Interface substitutions in a nanobody against a GyrI-like protein

The target is a bacterial GyrI-like domain-containing protein. Its binding site combines loops bearing exposed phenylalanines, helical surfaces that mix aromatic and charged side chains, and a few neighbouring strand residues.

Target sequence: MYLRMEECAQREWVGMKMHMSFATNQTRELWQRFMPKKGELQPKNDLLFSIERYPNDFFQSFDPTREFEKWAAVEVVESTSIPNGMAKLTSPAGMYAVFLHKGTPEEGPKTYGYIFETWLPASGYQLDHRPHFAVMGERYSNHDPNSEEEIWIPVKNRATPL

Starting nanobody (VHH) sequence: QVQLVESGGGLVQAGGSLRLSCAASGYLSSIYMLGWYRQAPGKERELVAGIRWLSDSTYYADSVKGRFTISRDNAKNTVYLQMNSLKPEDTAVYYCAALFRGYSDKNYWGQGTQVTVSS

A model of the two together, with the target as the first chain:
């Protein structure tokens, strides 16, 4: 479900990353590695972030083997220390379209399908080259059909022809 | 809740042709891609061809480009893999798979169909 447009300041994350593709998705493996070490972090809040960082022009062609960077992370203050085996990611300030996903993670494909196949094409916006992320807070639960998480999609106004 | 049923495998001599079919049923509206993977003995499963569910966009691995063609019959929810100029290296179990975009790492797989190319 579309919630709203939101202007957001620069964010800092610390977590773990893996390169993967849609054809060879390793998200489960990434979270299995991250969760036991989460306690080594000093997060700014109680949220968990699932983040995608795509190469430039990633969405201009259909190649399910093309790799992107996937992150499991927490939000931090800029000066935070980085534990061994982890890395820092900065998201530039900018505009986001914010969506609510209600349901289990297995229902996520419905929400992402709506965002990319229905909402975005009709919206007058286009993707901006910044990280995509999901926000998992207090209302999130892997096995609860009433689980809620926000999906944040970086956007900018659609360019007009000259 | 997607079910995939493959058919069309078999034994064929090098240079021959086979056509694989994958009939899909269940909840199909959120599929990102329906595709064909193969796994030869002692090797990892690899994607050989894929078709975007809501468009005509296709993908082919370099090893099969120009020889394999993926196509779709929307009325039957069926995806085909036409395999021409077959080589002994194409011998594998071929799996149909439905892939989804998003957080879930859950893909749906068919049971597999054996393709054997004799020299």

Numbering is sequential along each chain and follows no antibody scheme. All structures and effects on binding are computational predictions, not measurements.

In the starting design, binder Tyr32, Met33, Arg52, Ser57 and Tyr59 gather around Phe62 in a target loop. Binder Tyr27, Ser30 and Phe100 meet a target helix at Pro109 and Lys110, and Arg52 forms a salt bridge with target Glu117. Each candidate is made from the running best, initially this design, and compared with it.

1. Arg52Val in CDR2 and Ser104Val in CDR3 give a far poorer predicted binder. Val52 still touches target Phe62 but cannot form the salt bridge to Glu117. The pose shifts: Val104 lies against target Phe22, Glu52, Phe68 and Lys70, where serine had little contact, and binder Arg101 takes over the pairing with Glu117. The lost arginine may have anchored the original pose, although either substitution could be responsible.

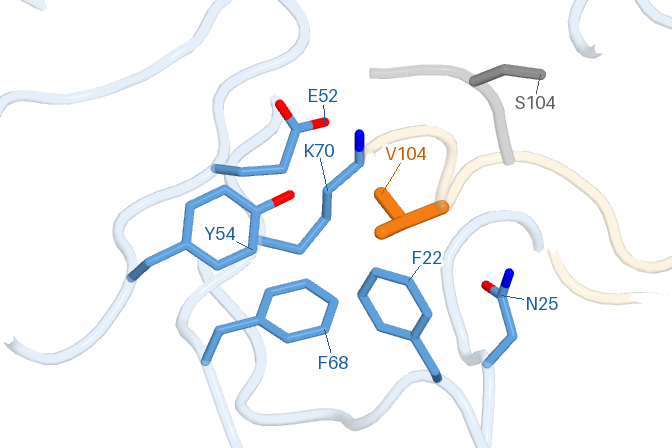
Ser104Val near target Phe22, Glu52, Phe68 and Lys70, with the old binder laid onto the new pose, the old side chain gray, the new one orange and target residues blue. The close-ups each come from a single predicted structure, whose polar contacts are dashed; the discussion ignores those that don't recur across predictions.

2. The candidate carrying Ser57Tyr in CDR2 with Tyr103Phe and Asp105Gln in CDR3 is expected to be a weaker binder. Tyr57 keeps serine's contact with target Phe62, while Phe103 leaves target Pro105 for Ser50, Tyr112, Ala134 and Glu149. Gln105 removes a like-charge approach to target Glu29 but gives up packing on Arg28, and binder Leu54 parts from target Glu117. The new contacts apparently fail to repay these losses.

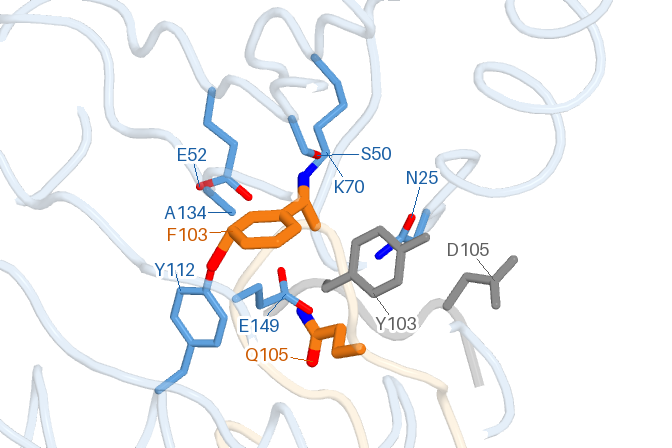
Tyr103Phe and Asp105Gln with target Asn25, Ser50, Tyr112, Ala134 and Glu149.

3. Gly50Ser, Leu54Ile and Tyr103Leu leave predicted binding about the same. In CDR2, Ser50 rests on target Phe62, which glycine only grazed, and Ile54 retains contact with target Glu117. Leu103 keeps target Pro105 and adds His101, Gly108, Tyr112 and Glu149, but binder Tyr32 loses Phe62. Wider contact brings no evident benefit, and the starting design remains the running best.

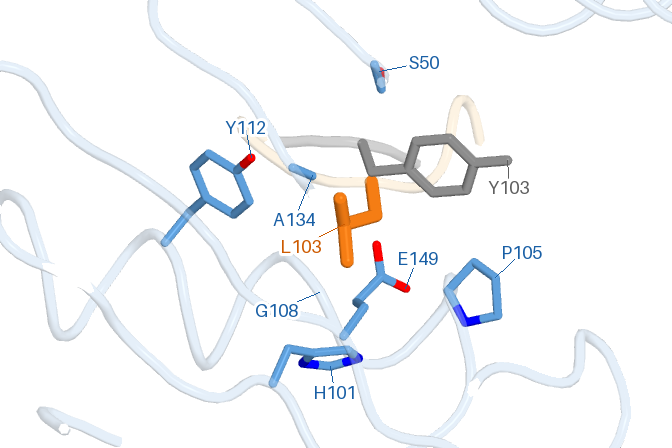
Tyr103Leu among target His101, Pro105, Gly108, Tyr112 and Glu149.

4. With Arg101Trp and Ser104Thr, both in CDR3, the nanobody is a better predicted binder and becomes the running best. Arginine lay against target Phe22 and Phe116. Tryptophan keeps both, spreads over target Pro109, Tyr112, Gly113 and Glu117, and hydrogen bonds to that glutamate. Its broad ring plausibly suits the space that glycine leaves between aromatic neighbours. Thr104 only brushes target Asn25, so the contacts point to tryptophan, though its effect is not isolated.

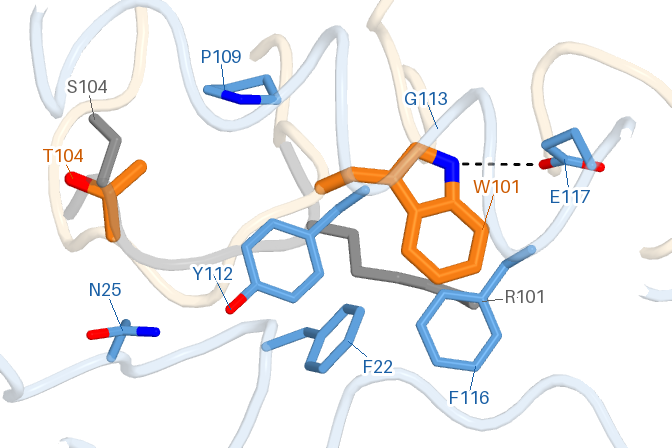
Arg101Trp and Ser104Thr with target Phe22, Asn25, Tyr112, Gly113, Phe116 and Glu117.

5. Combining Arg52Met, Tyr59Val and Trp101Met is expected to make a much weaker binder. The complex cannot be modelled reliably, so the new contacts are unknown. The substitutions remove the arginine paired with target Glu117, the tyrosine covering the target loop from Phe62 to Thr65, and the tryptophan on the helix. Several supports probably fail together, and their shares cannot be separated.

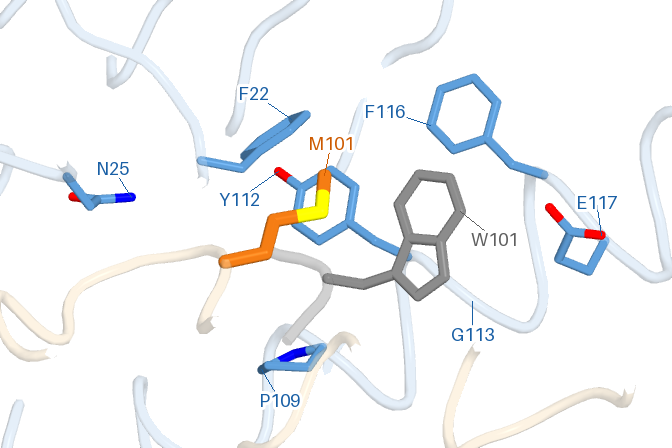
Trp101Met with target Phe22, Tyr112, Gly113, Phe116 and Glu117.

6. Met33Ile in CDR1 and Leu54Arg in CDR2 yield a better predicted binder, and both are carried forward. Their partners are unchanged: Ile33 meets target Phe62 and Pro64, and Arg54 lies against target Glu117 without a salt bridge. Binder Lys106 also regains packing with target Glu106. A less flexible side chain at 33 or a positive charge near the glutamate might help, but the contacts do not clearly explain the gain.

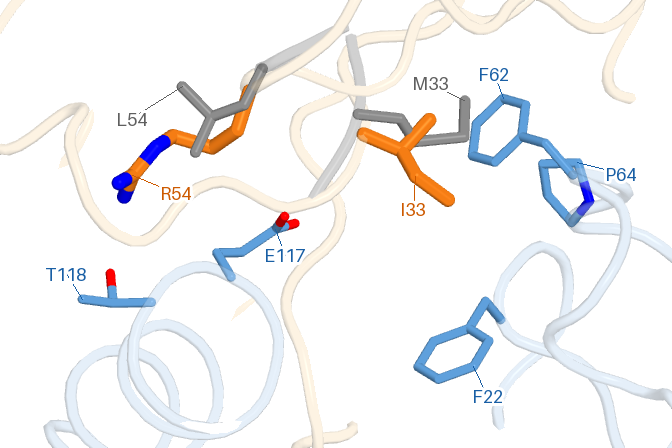
Met33Ile and Leu54Arg with target Phe62, Pro64, Glu117 and Thr118.

7. Introducing Tyr27Trp in CDR1 and Tyr59Arg in CDR2 produces a poorer predicted binder. Trp27 keeps target Lys110 and adds Glu107, while Arg59 forms a salt bridge with target Asp63 but no longer reaches Thr65. Elsewhere, binder Tyr103 gains contacts, but Ser30, Tyr32 and Trp101 lose target Lys110, Phe62 and Phe22, respectively. The new charge pair may be worth less than the packing it accompanies the loss of.

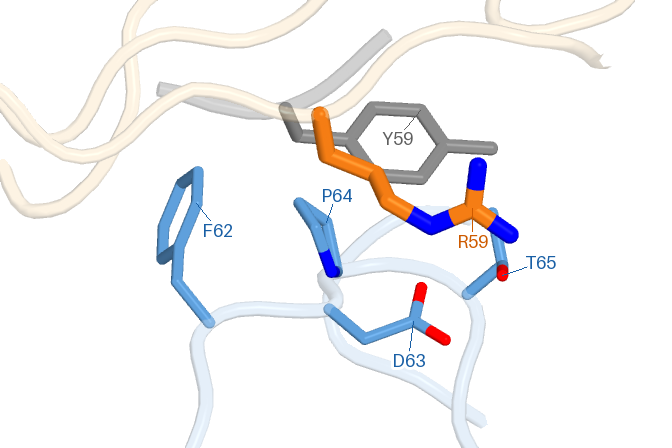
Tyr59Arg beside target Phe62, Asp63, Pro64 and Thr65.

8. The CDR3 substitutions Tyr103Pro, Asp105Ser and Lys106Asp make no appreciable difference to predicted binding and are not retained. Pro103 exchanges target Pro105 and Pro109 for Glu52, Lys70 and Tyr112, with a backbone hydrogen bond to target Thr27. Ser105 lets go of target Arg28, which now forms a salt bridge with binder Asp106, and position 106 leaves target Glu106. Gains and losses seem to balance.

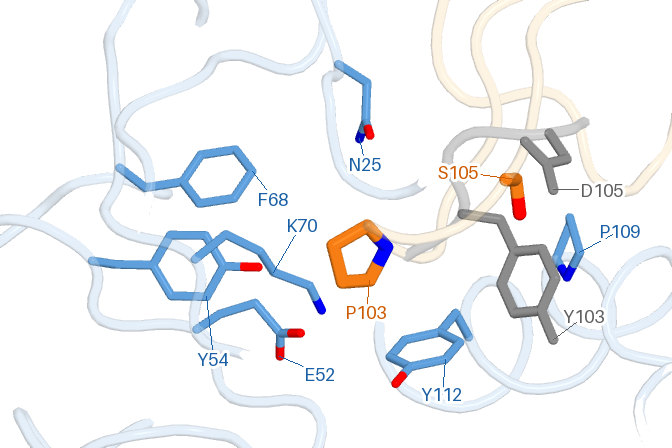
Tyr103Pro and Asp105Ser near target Asn25, Glu52, Lys70 and Tyr112, with the old binder laid onto the new pose.

9. A candidate with Leu28Thr, Trp101Leu and Tyr103Ser is expected to be a weaker binder. Position 28, in CDR1, makes no lasting contact in either form. Leu101 retains target Phe22, Tyr112 and Phe116 but loses Phe59, Gly113 and Glu117, including the hydrogen bond, and Ser103 scarcely reaches the target. This fits a preference for a large ring at 101, although the smaller residue at 103 may contribute.

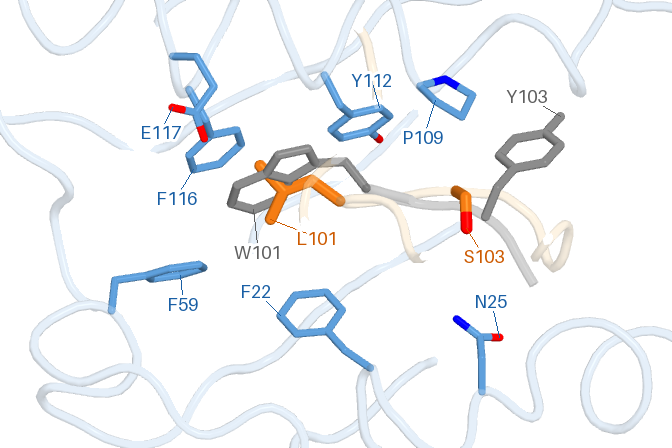
Trp101Leu and Tyr103Ser with target Phe22, Phe59, Tyr112, Phe116 and Glu117.

10. After Ile33Val, Arg54Lys and Thr58Ser, predicted binding is essentially unchanged, and the running best stands. Val33 still meets target Phe62 and Pro64, Lys54 stays against target Glu117, and Ser58, like threonine, only skims target Phe62. Each substitution preserves the character of its side chain, which probably accounts for the tolerance.

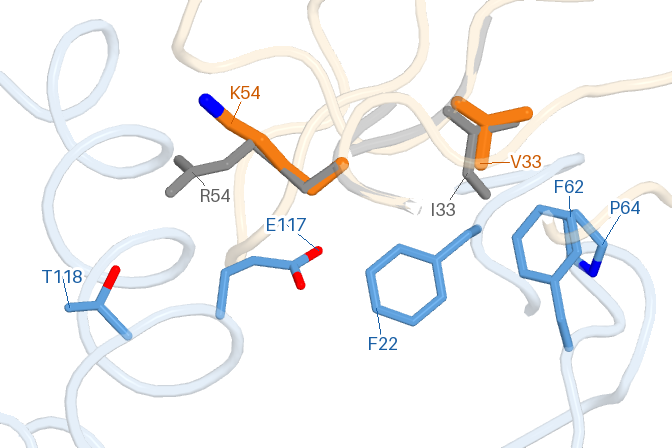
Ile33Val and Arg54Lys with target Phe62, Pro64 and Glu117.

11. Arg52His, Phe100Tyr and Gly102Pro give a comparable predicted binder, which is not adopted. His52 keeps target Phe62 and replaces the salt bridge to Glu117 with a hydrogen bond, while binder Arg54 takes up the charge pairing. Tyr100 stays on target Pro109. Pro102 engages target Phe22 and Phe68 and bonds through its backbone to Lys70, whereas glycine hardly made contact. Binder Ser30 and Tyr32 lose some packing, but the continued polar hold of CDR2 on Glu117 may make arginine dispensable at 52.

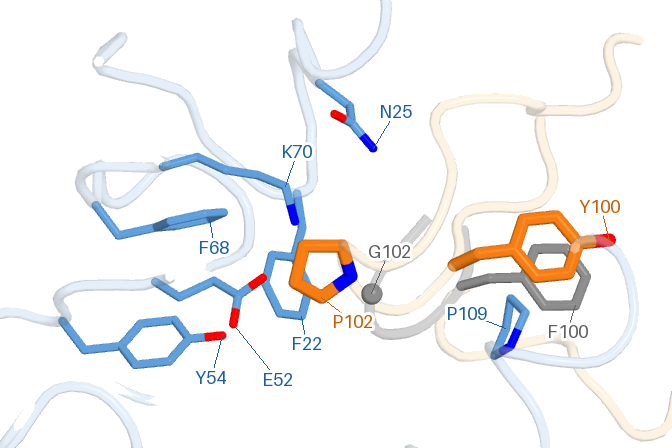
Gly102Pro and Phe100Tyr with target Phe22, Phe68, Lys70 and Pro109.

12. With Arg54Ile and Ser57Gly, the binder is expected to be neither stronger nor weaker, and neither substitution is kept. Ile54 lies against target Glu117 as arginine did, Gly57 largely releases target Phe62, and binder Ser55 gains a hydrogen bond to Glu117. Positive charge at 54 thus appears unnecessary, a caution against crediting it for candidate 6.

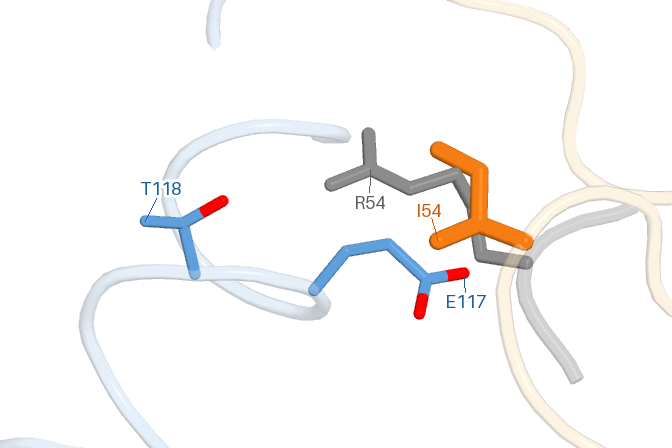
Arg54Ile beside target Glu117 and Thr118.

13. Tyr32Leu in CDR1 and Tyr103Glu in CDR3 result in a poorer predicted binder. Leu32 holds target Phe22 but loses Phe62. Glu103 leaves the target prolines, hydrogen bonds to target Ser50 and Tyr112, and forms a salt bridge with Lys70, yet also sits near target Glu52. Charge repulsion, the cost of stripping water from a carboxylate, or the missing ring at 32 could outweigh these bonds.

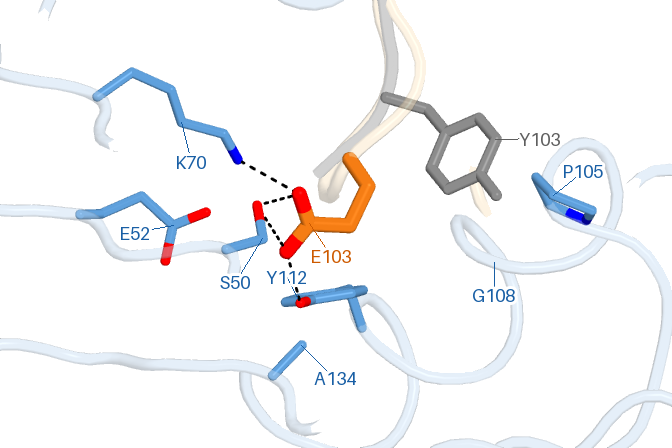
Tyr103Glu among target Ser50, Glu52, Lys70 and Tyr112.

14. Leu28Thr, Phe100Leu and Tyr103Pro together are expected to make a stronger binder, which becomes the running best. Thr28 has no persistent contact, and Leu100 keeps phenylalanine's place on target Pro109. Pro103 moves from target Pro105 and Pro109 to Phe22, Glu52 and Phe68. Binder Asp105 gains a backbone hydrogen bond to target Asn25, while Trp101 loses Phe22. Proline may settle the loop against this aromatic patch, but it accompanies no gain in candidate 8, so any benefit seems to depend on its neighbours.

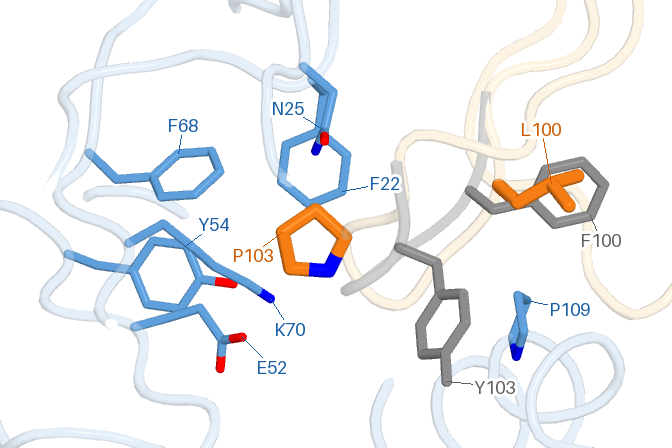
Tyr103Pro and Phe100Leu near target Phe22, Glu52, Phe68 and Pro109, with the old binder laid onto the new pose.

15. The candidate bearing Tyr59Phe and Leu100Asn is a poorer predicted binder and is set aside. Phe59 still covers the target loop from Phe62 to Thr65, Asn100 still meets target Pro109, and binder Pro103 adds target Tyr112, so the contacts do not explain the decline. A polar amide may suit the proline surface poorly, or the tyrosine hydroxyl may matter.

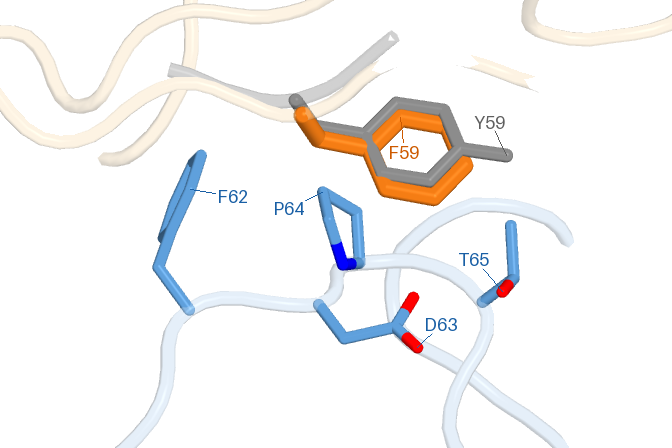
Tyr59Phe beside target Phe62, Asp63, Pro64 and Thr65.

The best design overall is candidate 14, which carries Leu28Thr, Met33Ile, Leu54Arg, Phe100Leu, Arg101Trp, Tyr103Pro and Ser104Thr. It is a far better predicted binder than the starting nanobody, and its interface is modelled with confidence.

Final sequence: QVQLVESGGGLVQAGGSLRLSCAASGYTSSIYILGWYRQAPGKERELVAGIRWRSDSTYYADSVKGRFTISRDNAKNTVYLQMNSLKPEDTAVYYCAALLWGPTDKNYWGQGTQVTVSS

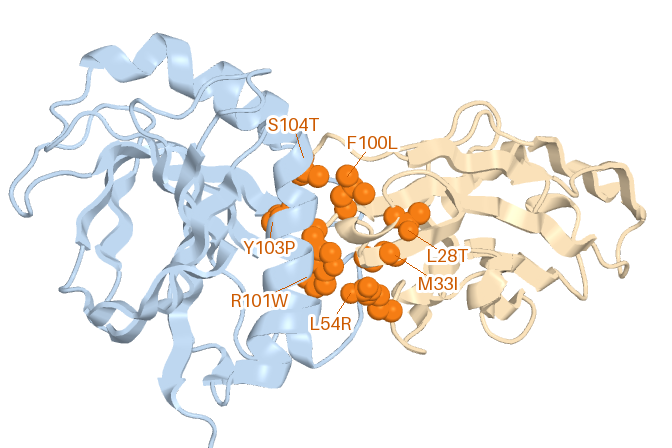
The whole final complex, with the target pale blue, the binder pale orange and side chains that differ from the start as orange spheres.

The predictions favour a binder that covers both the target helix from Pro109 to Glu117 and the loop around Phe62. On the helix, they favour tryptophan at binder position 101, leucine or an aromatic residue at 100, and a polar partner for target Glu117 at 52, such as arginine, or histidine with Arg54 nearby. On the loop, they favour tyrosines at binder positions 32 and 59 and a branched hydrophobic residue at 33. Proline at 103 suits target Phe22 and Phe68 in the company of binder Leu100, Asp105 and Lys106, while position 54 accepts either charged or hydrophobic side chains.

The substitutions to avoid, though each is seen only in combination, are purely hydrophobic residues at 52, smaller ones at 32 or 101, replacements for Tyr59, asparagine at 100, and glutamate at 103 near target Glu52. Added contacts or salt bridges alone do not ensure stronger predicted binding to this surface.